# Fitting a nanobody to GDP-mannose pyrophosphatase

A histidine on a strand of GDP-mannose pyrophosphatase from Commensalibacter is the landmark of this binding site, with four aromatic side chains of the starting nanobody gathered around it. The structures here are predicted, and the binding outcomes are computed from them rather than measured.

Target sequence: MSKMILKETSTIYKGHSKLELAQMLQQYDDGQEVLLSREVLKARDSVVVLLYRQDTKQLVFTSQWRAPIVFCGDQRPVIEACAGNIDQEDFDSHPQDVLAAANIAVIREVQEETGWHIAKLDYLYALYSCPGISTEKLYYYIACVDKRIQQGGGLRSEGEDIFVLEMSLSEAIEKIKNEEIIDLKTVALIQYLQIHKAVYLE

Starting nanobody: EVQLVESGGGLVQTGGSLRLSCTASGSISSMAFVGWYRQVPGTQYELVAGIYGDGEISYEDSVKGRFTISRDNAKNTLYLQMNSLKPEDTGMYYCAGYIASKKGYSWGQGTQVTVSS

This is the structural model for those sequences.
């Protein structure tokens, strides 16, 4: 198997996201080397969490507009597991510990978007969201919520208008089959919970 | 901007007691939530005990009857009295508070509790 080594980067575009041109050296087993240019979308890492209520066992989701989906002509809000970026402030207590920052970020994001308070937070794994183009890594969680201590709905100053909704696991599975839930990270969490139903819901 | 500082962690034998303190730089009585989380070895993170703005107190099941949460609003200090400690109580304990008017959480840096057998 060949090896790939990063040599240089240069910025093509810098906005909310940063598009880089990366020079990659690919070294083959026979000693041949090829220099490749690849576009890399540099993005902040994020958290994503599937929430279940302690009392009712209902799952809690968000629904919001997503500009890329609208750009494609799909005119509907996207049902998602609660998600958000890991912000610089989430590192304040542990500046070099990404998992510690992710734990702080997920608790903050759930409160901001849904108003629910996390009683138990289970970290699952970190996965790349789109390794063909983006650096974004998502930190995946399942969490039990026990009390809604505010309204939620996101931060309008950041352009967020987030509707909070609840459904059973069975209803969520049906919505995947009917293509009413079309967000990959959300489908992954619903299916994880389906496999581990006895641990969380029973 | 409210800062939380924990103290009182340490090494203790099974069956022993510790008292954790969390001192806030601002009003603790105005928080919609204030409480103690712990991170045990591994990836699990859980609420140990909390006081909500409506006065409701919640405890994690395994600590009920052994731990007592309280606060002194005049001193802006939250306490966790931990009795009959077990090795499974070992972990990093964090004080956290939610300030509804600022829509934000404040977290302490944590205090280590280690319970030896």
């Amino acid at each position: 198997m060949s090896k790939m080594i990063l040599k240089e980067t240069s910025t093509i575009y810098k906005g909310h996201s940063k598009l880089e041109l990366a020079q990659m050296l690919q070294q083959y087993d026979d000693g041949q080397e090829v220099l490749l240019s690849r576009e890399v979308l540099k993005a902040r890492d994020s958290v994503v969490v599937l929430l279940y209520r302690q009392d009712t066992k209902q799952l809690v989701f968000t629904s919001q507009w997503r500009a890329p989906i609208v750009f494609c002509g799909d005119q509907r809000p996207v049902i998602e597991a609660c998600a958000g970026n890991i912000d610089q402030e989430d590192f304040d207590s542990h500046p070099q510990d990404v998992l510690a920052a992710a734990n702080i970020a997920v608790i903050r994001e759930v409160q901001e978007e849904t108003g629910w308070h996390i009683a138990k937070l289970d970290y699952l794994y970190a996965l790349y969201s789109c390794p063909g183009i983006s650096t974004e890594k998502l930190y995946y969680y399942i969490a039990c919520v026990d009390k809604r201590i505010q309204q939620g709905g996101g931060l309008r100053s950041e352009g967020e208008d987030i509707f909070v909704l609840e459904m059973s696991l069975s209803e969520a599975i049906e919505k995947i089959k009917n293509e009413e839930i079309i967000d990959l990270k959300t489908v992954a969490l619903i299916q994880y919970l389906q496999i581990h139903k006895a641990v969380y819901l029973e | 901007e409210v800062q939380l500082v924990e103290s009182g962690g340490g090494l203790v034998q099974t069956g022993g007691s510790l008292r954790l303190s969390c001192t806030a730089s601002g009003s603790i009585s105005s928080m919609a939530f204030v409480g103690w989380y712990r991170q045990v070895p591994g990836t699990q993170y859980e609420l140990v005990a909390g006081i909500y703005g409506d006065g409701e107190i919640s405890y994690e099941d395994s600590v009920k009857g052994r731990f007592t949460i309280s606060r002194d609003n005049a001193k802006n200090t939250l306490y966790l009295q931990m009795n009959s400690l077990k090795p499974e109580d070992t972990g990093m304990y964090y004080c956290a508070g939610y300030i509804a008017s600022k829509k934000g959480y404040s977290w302490g840096q944590g205090t280590q509790v280690t319970v030896s057998s």

Numbering is sequential along each chain and follows no antibody scheme. The landmark is the target's His117, met by the binder's Phe33, Tyr37, Tyr52 and Tyr105. Nearby, the target offers a helix bearing Ile107, Arg108 and Gln111, and a stretch running from Asp146 to Gln150. The nanobody approaches with both its framework and its three variable loops, CDR1 to CDR3. Each variant is built on the running best and compared with it.

## 1. Y105H

The edit is Y105H, and the predicted verdict is a loss. The binder's Tyr105, in CDR3, rests against the target's Ile107, Gln111 and His117, spanning helix and strand. With histidine there, the model gives no reliable placement, so new contacts cannot be read. A smaller, more polar ring may cover this patch less well. Tyr105 stays.

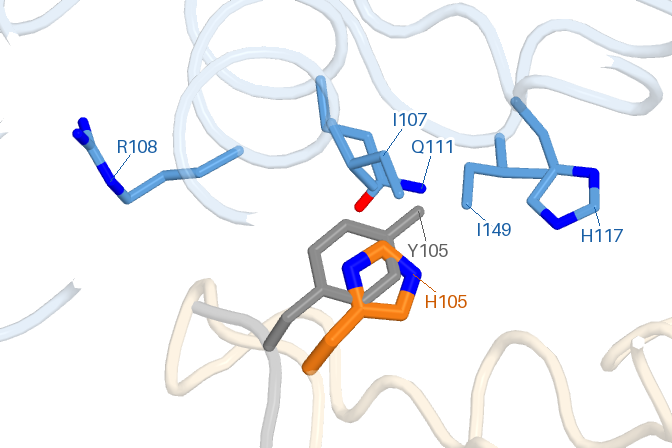
Y105H is shown with the old side chain in gray, the new one in orange, and the target's Ile107, Arg108, Gln111, His117 and Ile149 in blue. Each close-up shows one of several predicted models, with close polar atoms joined by dashes; the description keeps to bonds found in a majority of the models.

## 2. Y52F

For the Y52F variant, computed binding shows a gain over the running best. In CDR2, Tyr52 hydrogen-bonds to the target's His117 and Asp146 and packs against His117, Lys147 and Ile149. Phenylalanine gives up both bonds but keeps all the packing, while the binder's Tyr45 gains contact with target Asn103.

A hydroxyl must shed water to enter an interface, and these hydrogen bonds may not repay that cost. Y52F is carried forward.

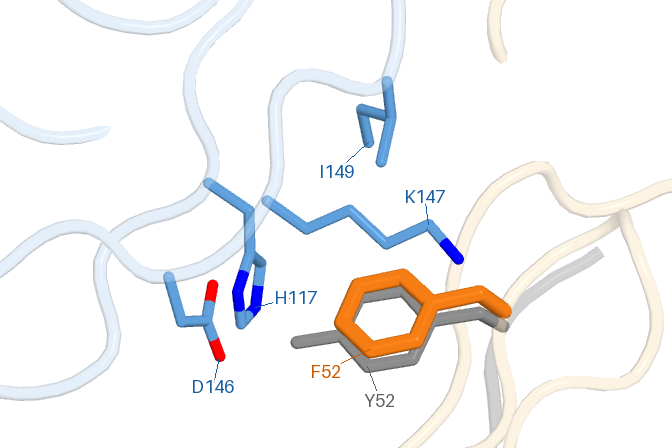
Y52F is shown with the target's His117, Asp146, Lys147 and Ile149.

## 3. Y98K

Once Y98K is introduced, the nanobody is predicted to bind about as tightly as before. Tyr98 of CDR3 lies against the target's Gln111, Ile149 and Gln150 and hydrogen-bonds to Gln150. Lysine keeps only the Gln111 contact.

Elsewhere, the binder's Lys103 forms a salt bridge with target Asp87 and settles against the like-charged Arg108, which may on balance offset the loss. The running best keeps Tyr98.

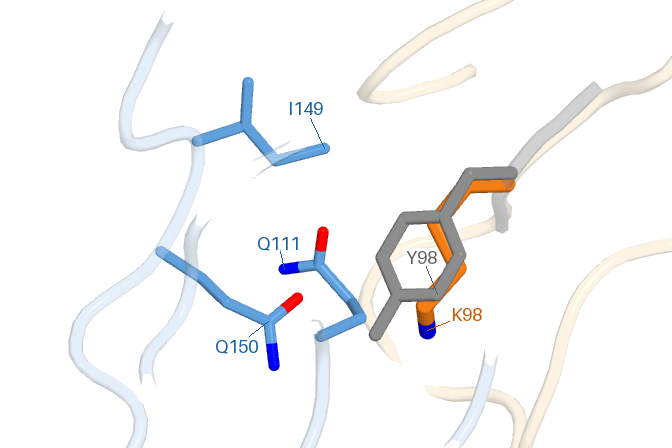
Y98K is shown with the target's Gln111, Ile149 and Gln150.

## 4. S30G and A100I

Together, S30G and A100I are expected to strengthen the complex. Position 30, in CDR1, has no lasting target contact as either serine or glycine. In CDR3, Ala100 grazes the target's Gln150, and isoleucine brushes Ile149 as well. The binder's Tyr105 also gains a hydrogen bond to target Gln111.

Such light contacts at the edited positions explain little, and neither edit can be credited alone. Both are carried forward.

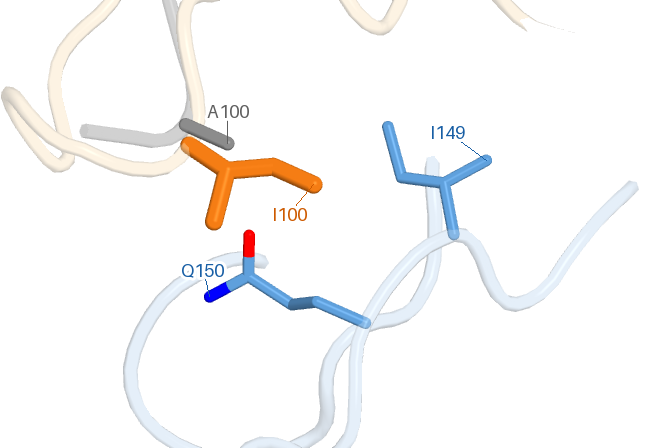
A100I is shown with the target's Ile149 and Gln150.

## 5. F52Y and I100D

With F52Y and I100D, predicted binding weakens. The restored tyrosine recovers its hydrogen bonds to the target's His117 and Asp146, while aspartate loses the isoleucine's light touch on Ile149 and Gln150. The binder's Tyr98 stops packing against target Gln150, though its Tyr105 gains packing against His117.

Variant 2 suggests that the hydroxyl is a liability, but the aspartate's share cannot be separated out. Neither edit is kept.

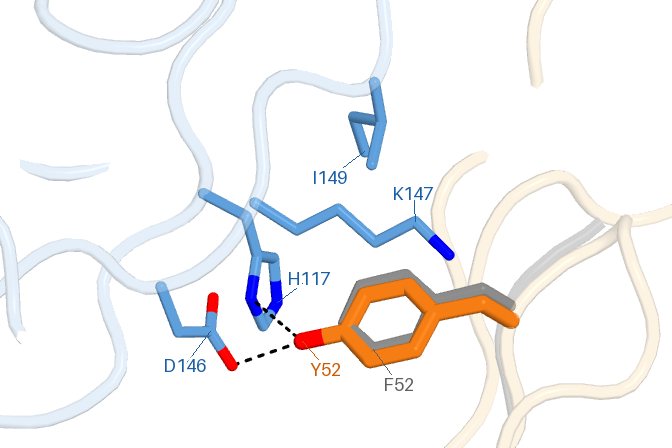
F52Y is shown with the target's His117, Asp146, Lys147 and Ile149.

## 6. F52L

F52L leaves the nanobody a much weaker binder in the prediction. Phe52 sits against the target's His117, Lys147 and Ile149, whereas the leucine variant cannot be placed with confidence. Leucine is hydrophobic too, but it is branched and shorter. Since both phenylalanine and tyrosine pack here, the site probably needs a flat aromatic face. Phe52 stays.

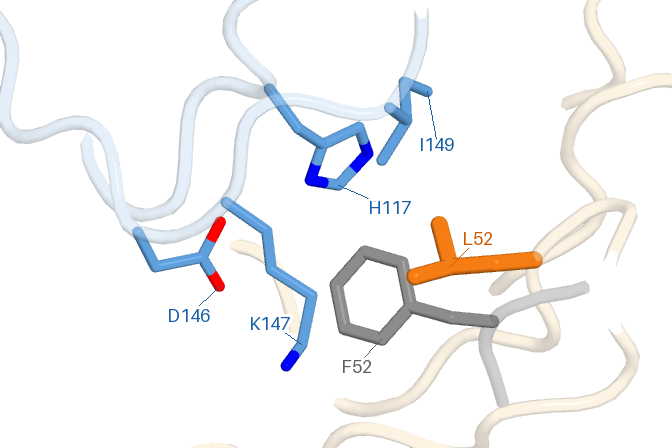
F52L is shown with the target's His117, Asp146, Lys147 and Ile149.

## 7. K103L

For K103L, the computed verdict is a large loss. In the running best, Lys103 of CDR3 leans on the target's Leu155. Leucine only skims the target's Glu112 and Gln150, and the binder shifts its position on the target.

A hydrophobic neighbor does not make a hydrophobic pocket. With several charged target residues nearby, a long, flexible, positive side chain plausibly suits this region better. Lys103 stays.

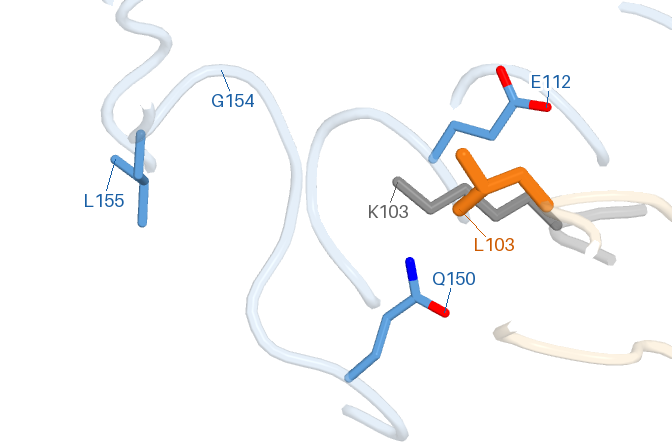
K103L is shown with the target's Glu112, Gln150, Gly154 and Leu155.

## 8. S58R

Modelled binding for S58R comes out ahead of the running best. Ser58, in CDR2, scarcely reaches the target's Asp146. Arginine packs against that residue, hydrogen-bonds to its backbone and forms a salt bridge with its carboxylate. This direct hold appears to outweigh the nearby positive charge of target Lys147.

Elsewhere, the binder's Tyr98 gains packing against target Ile149, and its Lys103 leaves Leu155 for a salt bridge with Asp87, close to Arg108. S58R is carried forward.

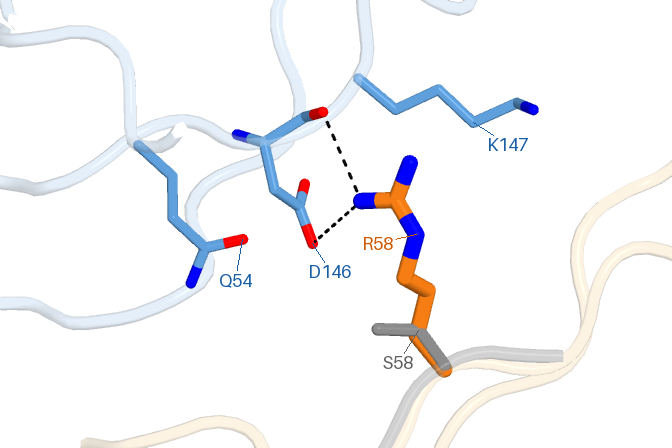
S58R is shown with the target's Gln54, Asp146 and Lys147.

## 9. I100L and Y105H

Once I100L and Y105H are introduced, the nanobody becomes a weaker predicted binder. Leu100 packs against the target's Gln150, which isoleucine only brushes. His105 rests on target Arg108, giving up the tyrosine's contacts with Ile107, Gln111 and His117.

Neighboring CDR3 contacts change too. The binder's Lys102 reaches target Leu155 and Glu158, and its Lys103 trades Asp87 and Arg108 for Glu89. The new salt bridges apparently fail to cover the losses, and both edits are dropped.

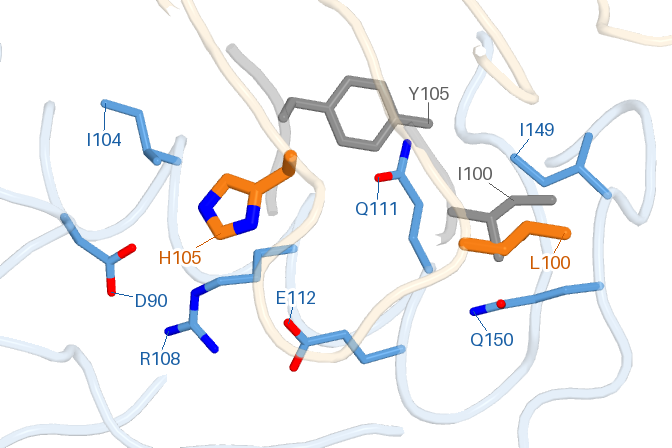
I100L and Y105H are shown with target residues including Arg108, Gln111, Ile149 and Gln150.

## 10. Y105H

Made alone on the running best, Y105H is expected to weaken the complex. Histidine keeps the packing against the target's Ile107 and Gln111 but loses the His117 contact and the hydrogen bond to Gln111. The binder's Ile100 gains packing against target Gln150, and its Lys102 pairs with Glu158.

This edit can therefore cause a loss without I100L, probably because histidine lacks the reach to span helix and strand. Tyr105 stays.

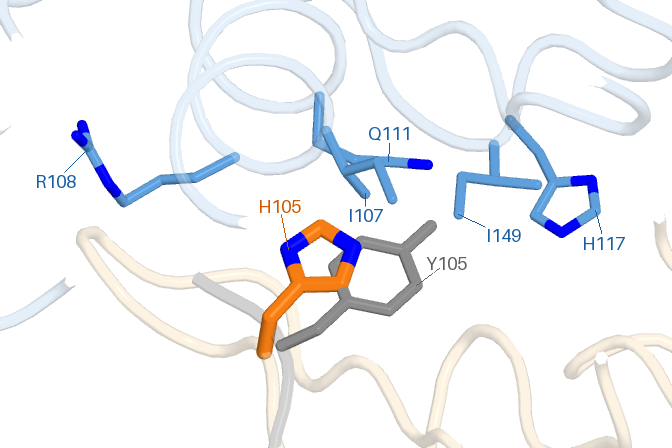
Y105H is shown with the target's Ile107, Arg108, Gln111, His117 and Ile149.

## 11. R58Y

With R58Y, computed binding weakens sharply. The arginine's hold on target Asp146 gives way to glancing contacts with Gln54, Ala119 and Asp146. The binder's Lys103 also leaves target Asp87 and Arg108 for Leu155, while its Glu56 gains packing against Lys147. The bulky, rigid tyrosine seems unable to aim its hydroxyl at the aspartate. Arg58 stays.

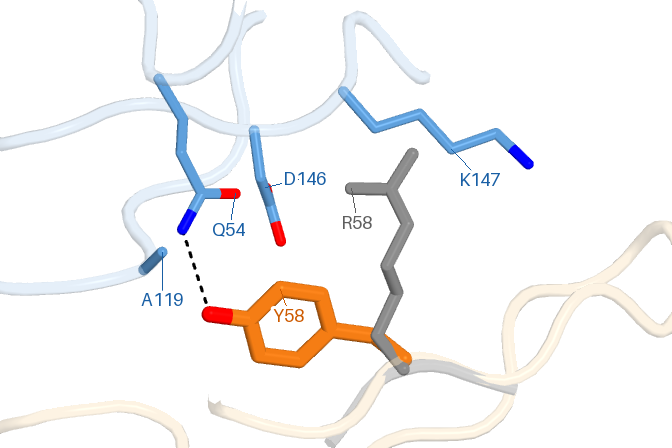
R58Y is shown with the target's Gln54, Ala119, Asp146 and Lys147.

## 12. R58H

R58H leaves the nanobody about as good a binder in the prediction. Histidine loses the salt bridge but hydrogen-bonds to the target's Asp146 and packs against Asp146 and Lys147, without arginine's like-charge contact. The binder's Glu56 also gains packing against Lys147.

Across serine, arginine, tyrosine and histidine, the useful feature seems to be a snug hydrogen bond to Asp146, with positive charge optional. The running best keeps Arg58.

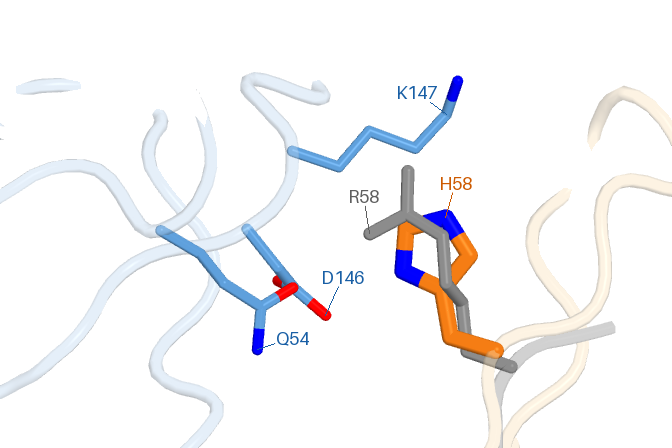
R58H is shown with the target's Gln54, Asp146 and Lys147.

## 13. Y98W

The predicted verdict on Y98W is a loss. Tryptophan keeps the packing against the target's Gln111, Ile149 and Gln150 but drops the hydrogen bond to Gln150. The binder's Lys103 loses target Asp87 and Arg108, while its Tyr45 gains a hydrogen bond to Asn103.

Lysine at position 98 also lacks the Gln150 bond at no clear cost, so that alone is a poor explanation. The larger ring may instead unsettle the rest of CDR3. Tyr98 stays.

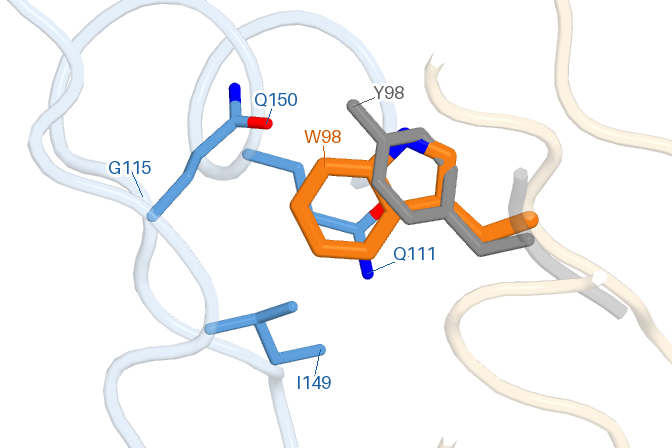
Y98W is shown with the target's Gln111, Gly115, Ile149 and Gln150.

## 14. K103R

For K103R, modelled binding is roughly level with the running best. Arginine preserves the lysine's salt bridge to target Asp87 and its packing beside the like-charged Arg108, and adds a salt bridge to Glu112. The extra pairing brings no evident benefit, perhaps because water competes well for these charges. Lys103 is retained.

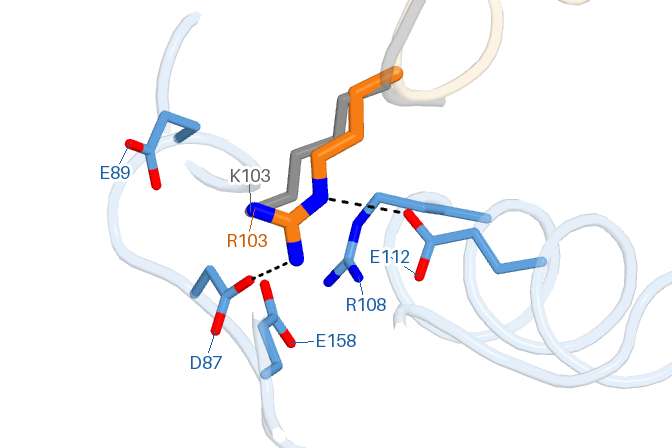
K103R is shown with the target's Asp87, Glu89, Arg108, Glu112 and Glu158.

## 15. F52Y and Y98R

Once F52Y and Y98R are introduced, the nanobody is predicted to bind far more weakly. Tyr52 keeps the ring's packing and adds a hydrogen bond to target Asp146. Arg98 retains the contact with target Gln111 and the hydrogen bond to Gln150, but no longer packs against Ile149 or Gln150. The target's His117 gains a hydrogen bond from binder Tyr105 and loses contact with binder Leu47.

A costly hydroxyl and thinner packing may add up, though Y98R is never tested alone. Neither edit is kept.

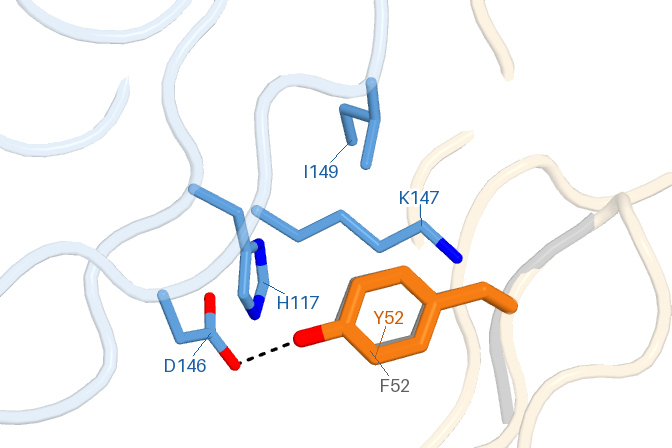
F52Y is shown with the target's His117, Asp146, Lys147 and Ile149.

## The resulting design

The overall best comes from variant 8 and carries S30G, Y52F, S58R and A100I. It is predicted to bind far better than the starting nanobody, and its interface is modelled with confidence.

Final sequence: EVQLVESGGGLVQTGGSLRLSCTASGSISGMAFVGWYRQVPGTQYELVAGIFGDGEIRYEDSVKGRFTISRDNAKNTLYLQMNSLKPEDTGMYYCAGYIISKKGYSWGQGTQVTVSS

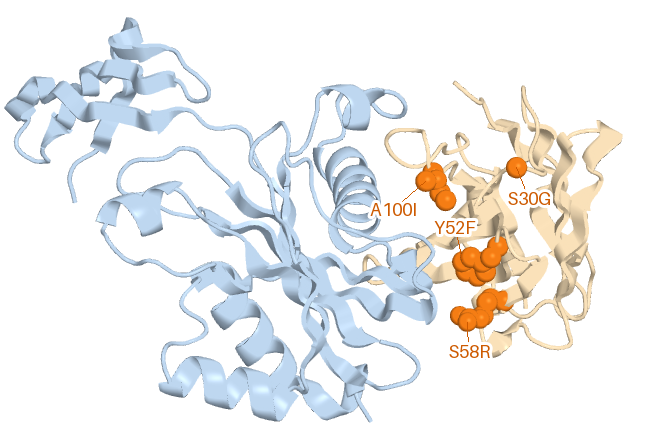
The whole final complex is shown with the target in pale blue, the binder in pale orange, and the side chains that differ from the start as orange spheres.

## What this target wants

The predictions favor aromatic packing around the target's His117. At binder position 52 they prefer phenylalanine to tyrosine and strongly disfavor leucine. At position 105 they prefer tyrosine, which reaches target Ile107, Gln111 and His117, to histidine. Tyrosine also suits position 98, where lysine is tolerated in an earlier design and tryptophan does worse.

Toward the edges, they favor polar partners for the target's acids: arginine or histidine at binder position 58 for Asp146, and lysine or arginine at 103 for Asp87. Tyrosine at 58 and leucine at 103 bring large predicted losses and are best avoided.

Other parts of the modelled interface go untested. The binder's Thr43, Tyr45 and Leu47 pair backbone to backbone with target Tyr123, Leu121 and Ala119. Its Phe33 and Tyr37 meet His117, its Trp107 covers Ile107, and its Asp54 and Glu56 form salt bridges with Lys147. On that foundation, the predictions favor side chains whose shape and reach fit the site, and an added hydrogen bond or salt bridge is no guarantee of a gain.